Interviewer: The target is ribosomal protein bS20 from Lactiplantibacillus plantarum: MPIIKSAIERVKTNNKANVRNTAQMSAMRTAVKKFEAAKTAGADNVDDLYLAATSAVDKAASKGLIKRNKAARDKSRMAARYAK

The starting antibody Fv is: VH: QVQLKESGPDLVQPSQTLSLTCTVSGFSVTDFHIHWVRQPPGKGLEWVGTLRADGNTNYNSALKSRLSISRDTSKNQVFLKLSSLETEDTAMYYCTRSSPILKGYPRMKYWGQGTSVTVSS VL: DIQMTQTTSSLSASLGDRVTFSCRASQDIGKKLNWYQQKPDGTVKLLIFYAKIVKSGVPSRFSGSGSGTDYSLTIANLEQEDFATYFCQQSYSSLLTFGSGTKLEIK

Computed backbone of the complex, before any changes:
Amino acid sequence: MPIIKSAIERVKTNNKANVRNTAQMSAMRTAVKKFEAAKTAGADNVDDLYLAATSAVDKAASKGLIKRNKAARDKSRMAARYAK
Amino acid sequence: QVQLKESGPDLVQPSQTLSLTCTVSGFSVTDFHIHWVRQPPGKGLEWVGTLRADGNTNYNSALKSRLSISRDTSKNQVFLKLSSLETEDTAMYYCTRSSPILKGYPRMKYWGQGTSVTVSS
Amino acid sequence: DIQMTQTTSSLSASLGDRVTFSCRASQDIGKKLNWYQQKPDGTVKLLIFYAKIVKSGVPSRFSGSGSGTDYSLTIANLEQEDFATYFCQQSYSSLLTFGSGTKLEIK
């Protein structure tokens, strides 16, 4: 008899990881979006949102959710936008 | 427009209590950290203490036994009280604002003009 | 308490020069380090936060570097308005501390 119980545990583990990774990617994209909106609006809290966005990109890269080169490009784009 | 303005007596005597007020506009004192920073004549900046957005305080260890920082949220004011004054407490006193958004990274983006306090007999 | 050391009390430089300010922490502060400029009239403004992030609106000739215990501020192509006193400040601890400051004077 195949061991169906161990296959069920692998599916549960994979689904939990996928949900966490999707939430972390969504949180990163939200942080970047908030920064871009705050910069466009000239908002008083843009410094904090810039730090939050760059930190979220770095965190995603350290967890392997995005590649280092993408993280570097995203941070370079945000840095140019922030300085402008 | 974010503004902070310090006020209080410019001359006080040793052993008395210094009472300073930071009046802010353009934001609520419950939304940001307010810091007190002082600078003795010809010397560097010294952090005095922080009133955090949540109402909790952090005090410079050397001043803690004589120091109280509080606020009146309805008047949008923060208060510094420093008891048992000494001539070494003579300084320019600034209030400053930092954002609590990222928790734990205070950077004092907005500064008042400062108010001069002389402690002398 | 974390001590912040700026060993040089003053620097002399000319317009157009490049200068570097040093700041050392008594422990690793994880880049939670800010730089402030104080003009002679006493006004203070934030230049750099998180060791390397130049605050929006600050000229690009300002830059920060460092990690761990050793940090620096660099001003390239000095202008008249840059002659001021520069302070580092750690925000790693809830007990904040400043360095003693380095005054930049015109040569």

Where do they meet?

Designer: Mainly at target Asp44, in a loop, and the helix carrying Asp47, Asp48, Leu51 and Ala52, with Tyr82 nearby. Numbering sequentially along each chain, heavy Arg97, Lys109 and Arg107 form salt bridges with Asp44, Asp47 and Asp48 respectively, while heavy Leu102 and light Phe49 and Tyr50 cover Leu51. All structures and outcomes here are computed, not measured.

Interviewer: Lysine in place of heavy Ser99 improves predicted binding. Agree or disagree?

Designer: Disagree; it ranks worse. Serine hydrogen-bonds to target Asp48. Lysine might seem a natural partner for that acid, but the mutant has no reliable pose, perhaps because the long side chain lacks room.

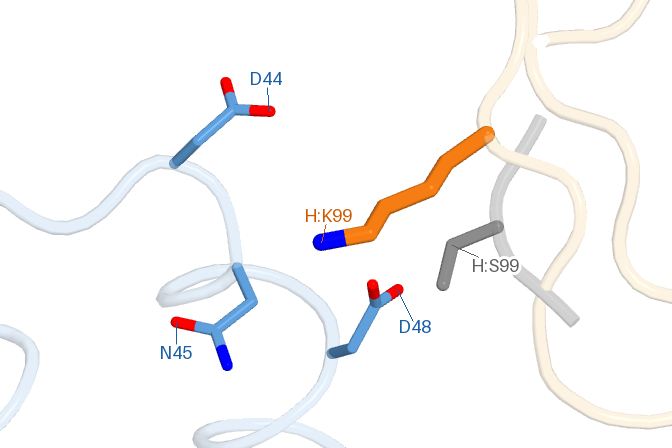
Lysine replacing heavy Ser99 near target Asp44, Asn45 and Asp48, with the old side chain gray, the new orange and the target's residues blue. These views use one predicted model apiece and draw its polar contacts as dashes; the description keeps to bonds found in a majority of the models.

Interviewer: True or false: tryptophan in place of heavy Phe32, with leucine in place of heavy Arg107, favors predicted binding.

Designer: True, by a large margin, and this becomes the baseline. Leu107 trades a salt bridge with target Asp48 for packing against Asp47 and Asp48, while heavy Lys109 takes up that bridge. Trp32 only grazes Asp44 and Asn45. Heavy Ser99 loses its hydrogen bond, but heavy Ile101 reaches target Leu49 and light Lys55 reaches Asp47. Closer packing with charge pairing preserved may explain the gain, though neither substitution is isolated.

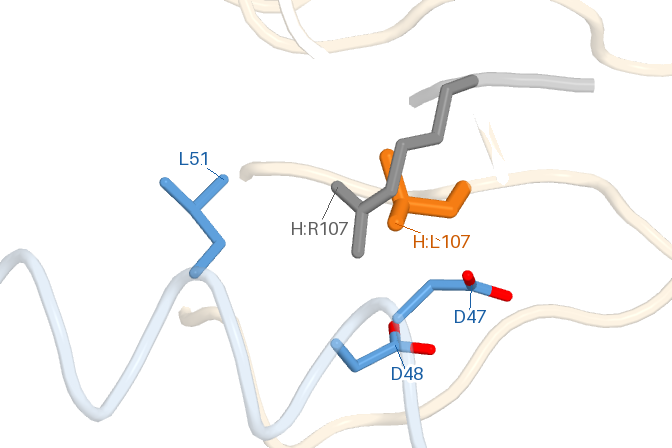
Leucine replacing heavy Arg107 near target Asp47, Asp48 and Leu51.

Interviewer: Rate arginine in place of heavy Ile101 for affinity.

Designer: Strongly negative, as predicted. Isoleucine rests against target Asn45, Asp48 and Leu49. Arginine gives that up and approaches target Lys34, which probably repels it.

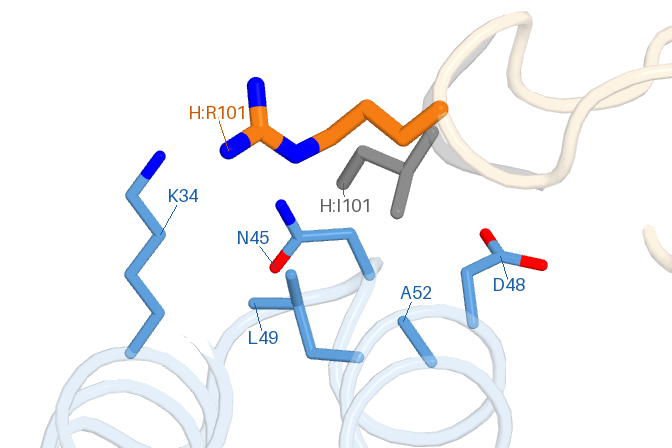
Arginine replacing heavy Ile101 near target Lys34, Asp48 and Leu49.

Interviewer: Tell me what valine in place of heavy Ile101 does to affinity.

Designer: It raises predicted affinity, and valine joins the baseline. It lets go of target Asn45 but keeps Asp48 and Leu49, and heavy Trp32 now settles against Asp44. A shorter branched hydrophobe may let the neighboring loops sit closer.

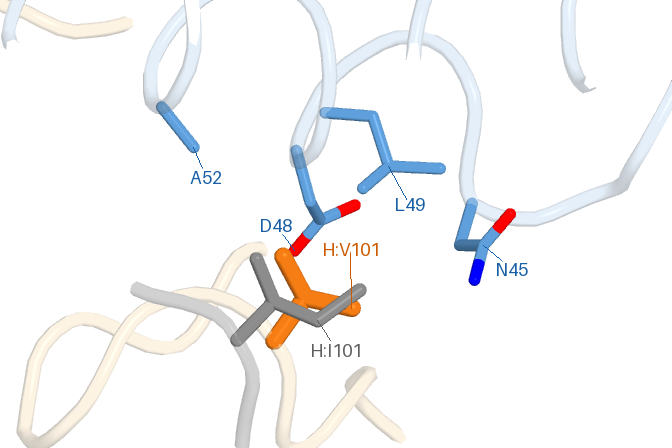
Valine replacing heavy Ile101 near target Asn45, Asp48 and Leu49.

Interviewer: Asparagine in place of heavy Ser99 makes a better binder. Do you agree?

Designer: No, it is predicted to bind worse. Both residues lie against target Asp48. The light chain gains contacts with target Tyr82 and Asp47, but heavy Trp32 comes off Asp44. As with lysine, extra bulk may be the trouble.

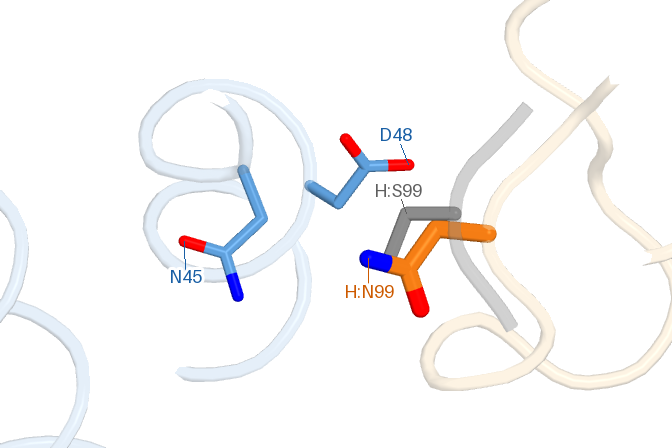
Asparagine replacing heavy Ser99 near target Asn45 and Asp48.

Interviewer: True or false: tyrosine in place of heavy Val101, with tryptophan in place of light Ile53, helps.

Designer: False; predicted binding is far worse. Tyr101 keeps target Leu49 and reaches Lys34 and Ala52, but leaves Asp48, as does heavy Ser99. Trp53 adds target Leu51 and Thr54 to its contact with target Tyr50. The larger rings touch more, yet may push the heavy loop out of position.

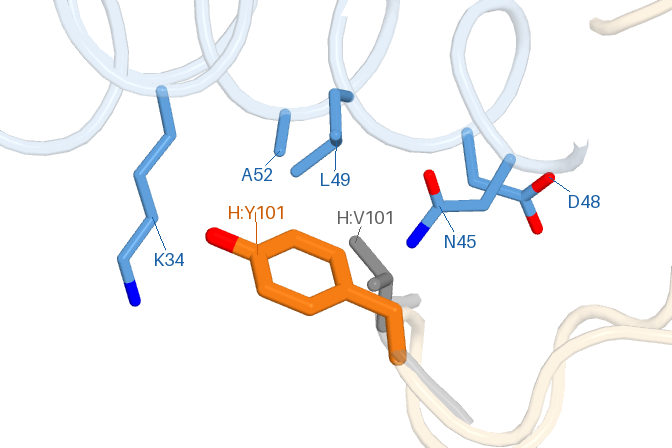
Tyrosine replacing heavy Val101 near target Lys34, Asp48, Leu49 and Ala52.

Interviewer: How do you rate asparagine in place of heavy Ser99 together with lysine in place of heavy Leu107?

Designer: Very negative for predicted affinity. Asn99 hydrogen-bonds to target Asp48 and Lys107 forms a salt bridge with it, but heavy Val101 loses Leu49, and heavy Leu102 loses Asp48 and Leu51. The polar gains seem not to repay the lost packing. Asparagine alone costs less, so lysine probably adds to the damage.

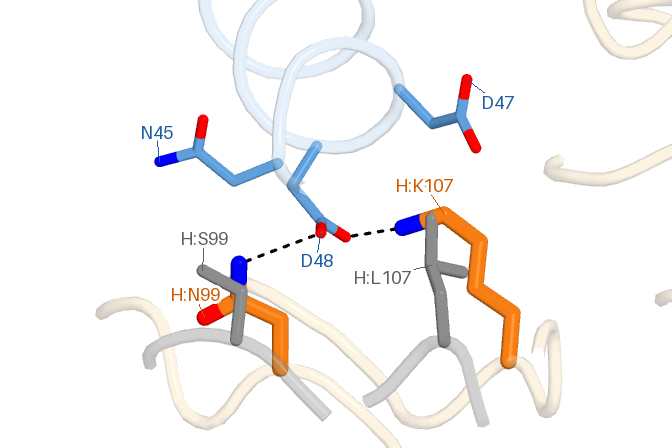
Lysine replacing heavy Leu107 and asparagine replacing heavy Ser99, near target Asn45, Asp47 and Asp48.

Interviewer: What do phenylalanine in place of heavy Tyr105 and proline in place of light Phe49 do to affinity?

Designer: They lower it sharply in the prediction. Both original rings lie against target Leu51, and Phe49 also meets Asp47. The mutant finds no dependable pose. Proline removes a ring and could distort the framework, making it the likelier cause, though the two aren't separated.

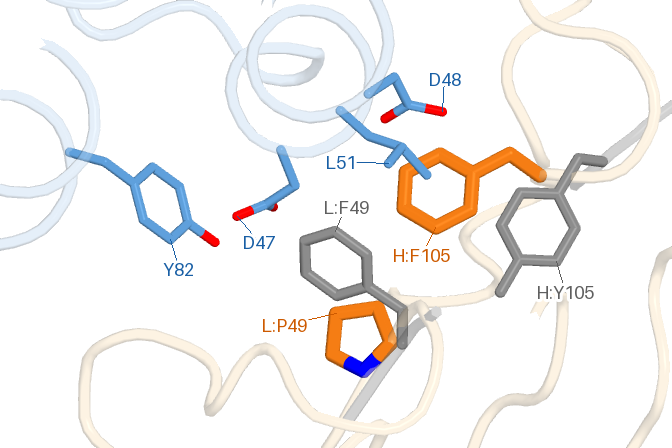
Proline replacing light Phe49 and phenylalanine replacing heavy Tyr105, laid onto the earlier pose near target Asp47, Leu51 and Tyr82.

Interviewer: Suppose I claim that alanines in place of light Phe49 and Tyr50 improve binding.

Designer: I disagree; the mutant is predicted to be much worse. Both rings cover target Leu51, and with only methyl groups left, no convincing pose emerges. That exposed leucine seems to need broad hydrophobic cover.

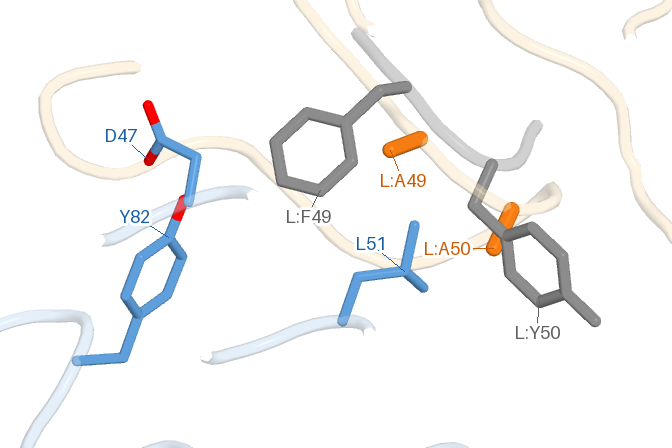
Alanines replacing light Phe49 and Tyr50 near target Asp47, Leu51 and Tyr82.

Interviewer: True or false: tyrosine in place of heavy Leu102, with serine in place of light Phe49, favors binding.

Designer: False; the prediction strongly disfavors it. Leu102 fits against target Asp48, Leu51 and Ala52, while Phe49 also meets Leu51. The mutant's placement is uncertain, so I can only suggest that tyrosine crowds one side of Leu51 while serine uncovers another.

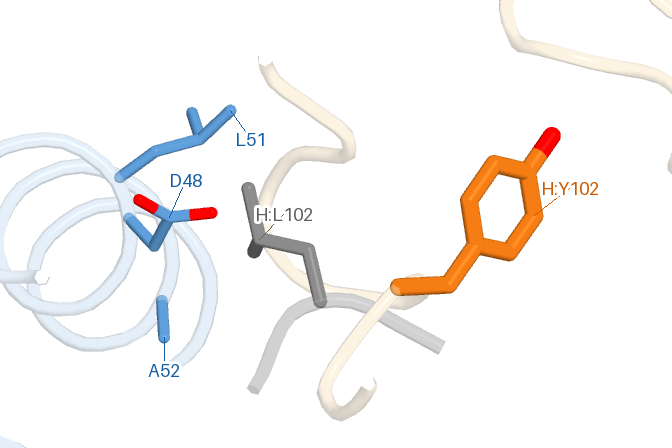
Tyrosine replacing heavy Leu102, laid onto the earlier pose near target Asp48, Leu51 and Ala52.

Interviewer: Positive, negative or null: glycine in place of heavy Leu102?

Designer: Negative, with a large predicted drop. The contacts with target Asp48, Leu51 and Ala52 vanish, and heavy Lys109 leaning onto Asp47 doesn't compensate. This single substitution points to leucine as an anchor, although glycine may also loosen the loop.

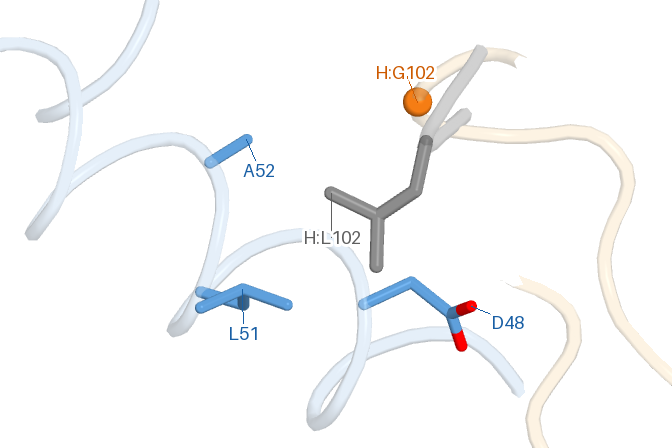
Glycine replacing heavy Leu102 near target Asp48, Leu51 and Ala52.

Interviewer: Tell me the effect of methionine in place of heavy Leu107.

Designer: It lowers predicted affinity. Methionine keeps target Asp48 but releases Asp47, which heavy Lys109 now touches. Hydrophobicity alone seems insufficient; branched leucine may fill this space better than a flexible, unbranched chain.

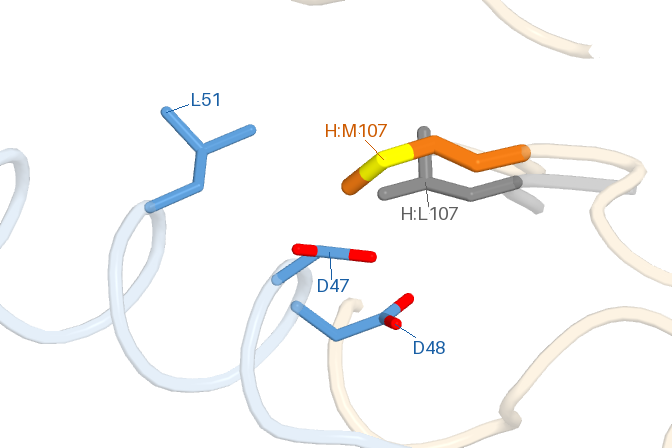
Methionine replacing heavy Leu107 near target Asp47, Asp48 and Leu51.

Interviewer: Aspartate in place of heavy Ser99, with proline in place of heavy Val101, binds better. Agree or disagree?

Designer: Disagree; it is predicted to bind far worse. Asp99 sits near target Asp47, where repulsion is likely, and Pro101 loses Leu49 and only brushes Asp48. Heavy Leu102 leaves Leu51 and heavy Leu107 leaves both aspartates. New hydrogen bonds from light Ser56 don't make up for that.

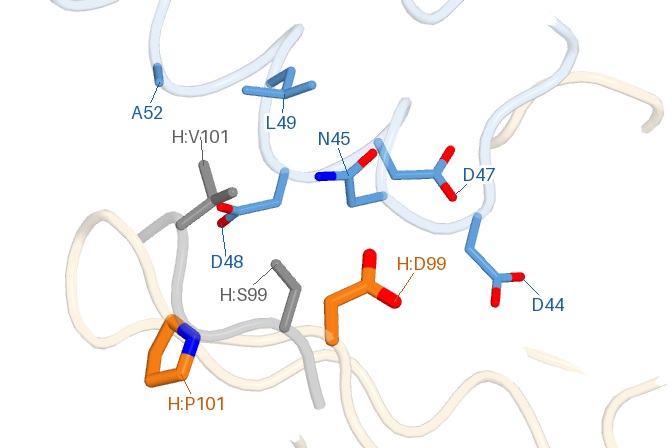
Aspartate replacing heavy Ser99 and proline replacing heavy Val101, near target Asp47, Asp48 and Leu49.

Interviewer: True or false: leucine in place of heavy Tyr105, with arginine in place of light Phe49, is favorable.

Designer: False; predicted binding falls steeply. Two rings on target Leu51 are gone, and no trustworthy pose remains. Arginine could in principle pair with target Asp47, but every mutant lacking Phe49 fares badly, albeit always alongside another substitution.

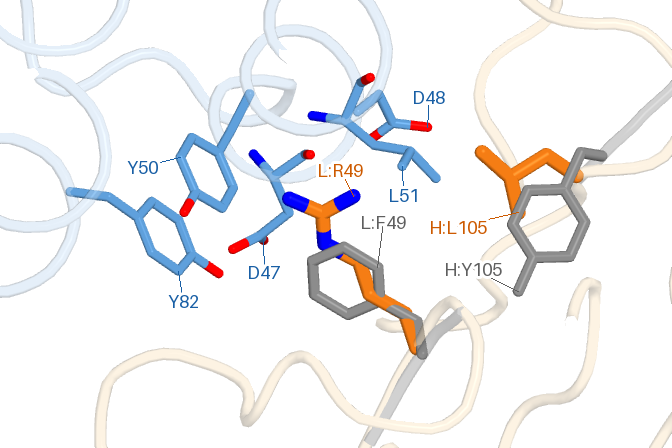
Arginine replacing light Phe49 and leucine replacing heavy Tyr105, laid onto the earlier pose near target Asp47, Leu51 and Tyr82.

Interviewer: Rate threonine in place of heavy Pro100, with phenylalanine in place of heavy Pro106.

Designer: Positive for predicted affinity, and both enter the baseline. Neither position holds a lasting target contact before or after. Nearby, heavy Ser99 goes from packing against target Asp48 to hydrogen-bonding with it, heavy Val101 gains Asn45, and heavy Lys109 packs against Asp47. Replacing the prolines may let the loop settle better, but I can't credit either alone.

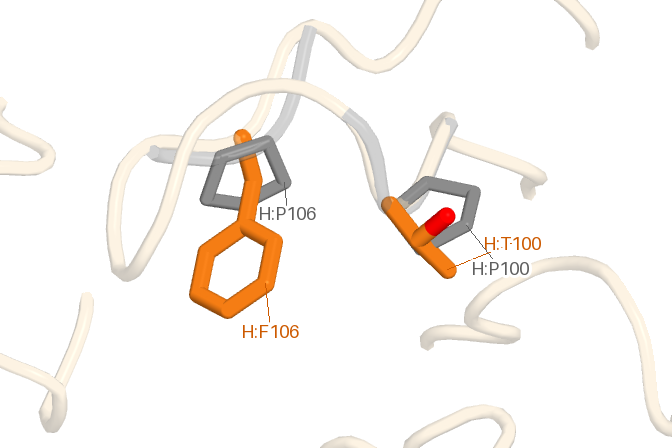
Threonine replacing heavy Pro100 and phenylalanine replacing heavy Pro106, with no target residue close enough to draw.

Interviewer: What happens to affinity with alanine in place of heavy Leu102 and aspartate in place of light Ser56?

Designer: It is predicted to drop a long way. Asp56 keeps its hold on target Tyr82 and adds a salt bridge with Lys39. But Ala102 loses Leu51 and Ala52 and scarcely reaches Asp48, and light Phe49 also leaves Leu51. Given the glycine result, the missing leucine is the likely cause.

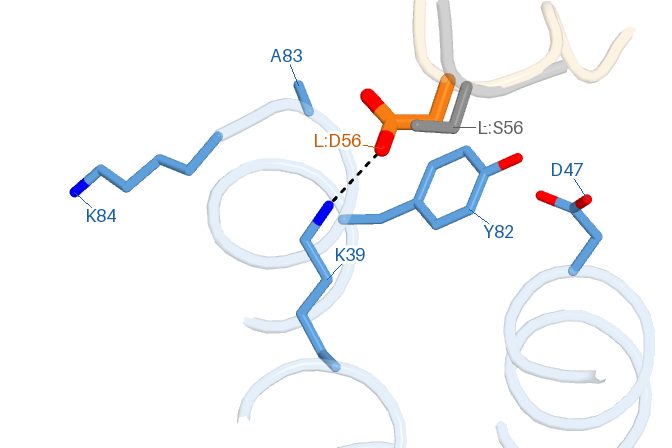
Aspartate replacing light Ser56 near target Lys39, Asp47 and Tyr82.

Interviewer: Phenylalanine in place of heavy Trp32, with tyrosine in place of heavy Asn58, improves binding. Agree or disagree?

Designer: Disagree; the prediction is about equal, so the baseline stays. Position 32 loses target Asp44 and Asn45, and position 58 makes no stable contact either way. Heavy Val101 slips off Asn45, while light Ile53 gains Tyr82 and light Ser56 hydrogen-bonds to Asp47. These shifts may cancel, and tryptophan looks dispensable in this pairing.

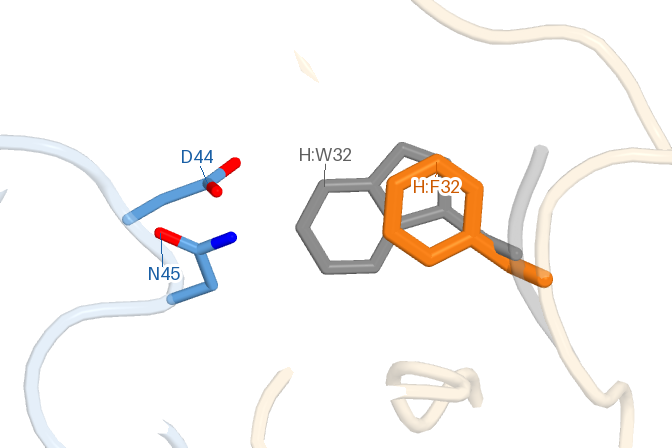
Phenylalanine replacing heavy Trp32 near target Asp44 and Asn45.

Interviewer: Which design comes out best?

Designer: The one carrying heavy Trp32, Thr100, Val101, Phe106 and Leu107, with the light chain unchanged. It has a confident modelled interface and is predicted to bind far better than the start: VH: QVQLKESGPDLVQPSQTLSLTCTVSGFSVTDWHIHWVRQPPGKGLEWVGTLRADGNTNYNSALKSRLSISRDTSKNQVFLKLSSLETEDTAMYYCTRSSTVLKGYFLMKYWGQGTSVTVSS VL: DIQMTQTTSSLSASLGDRVTFSCRASQDIGKKLNWYQQKPDGTVKLLIFYAKIVKSGVPSRFSGSGSGTDYSLTIANLEQEDFATYFCQQSYSSLLTFGSGTKLEIK

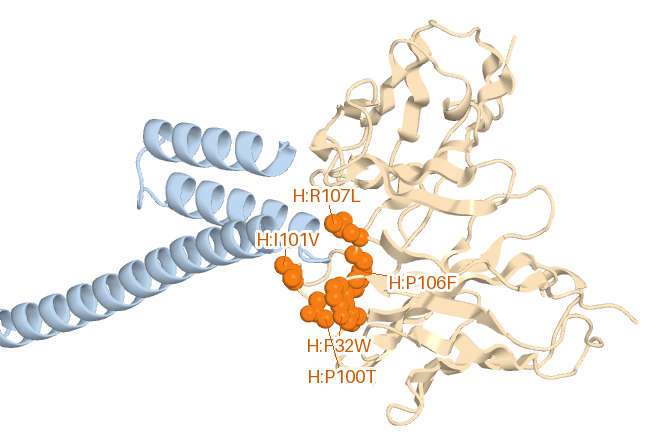
The whole final complex, with the target pale blue, the binder pale orange and side chains differing from the start as orange spheres.

Interviewer: So what does this target want from a binder?

Designer: The predictions favor hydrophobic cover for target Leu49, Leu51 and Ala52: compact valine at heavy 101, leucine at heavy 102, and rings at heavy 105 and light 49 and 50. At the acidic patch, they favor heavy Arg97 and Tyr110 on Asp44, heavy Lys109 bridging Asp47 and Asp48, small serine at heavy 99 and leucine at heavy 107. Light Ser56 holds target Tyr82, and the threonine and phenylalanine pair at heavy 100 and 106 seems to help indirectly.

They disfavor larger or charged residues at heavy 99 and 101, shrinking heavy Leu102, stripping the rings from around target Leu51, and adding salt bridges at the expense of close packing.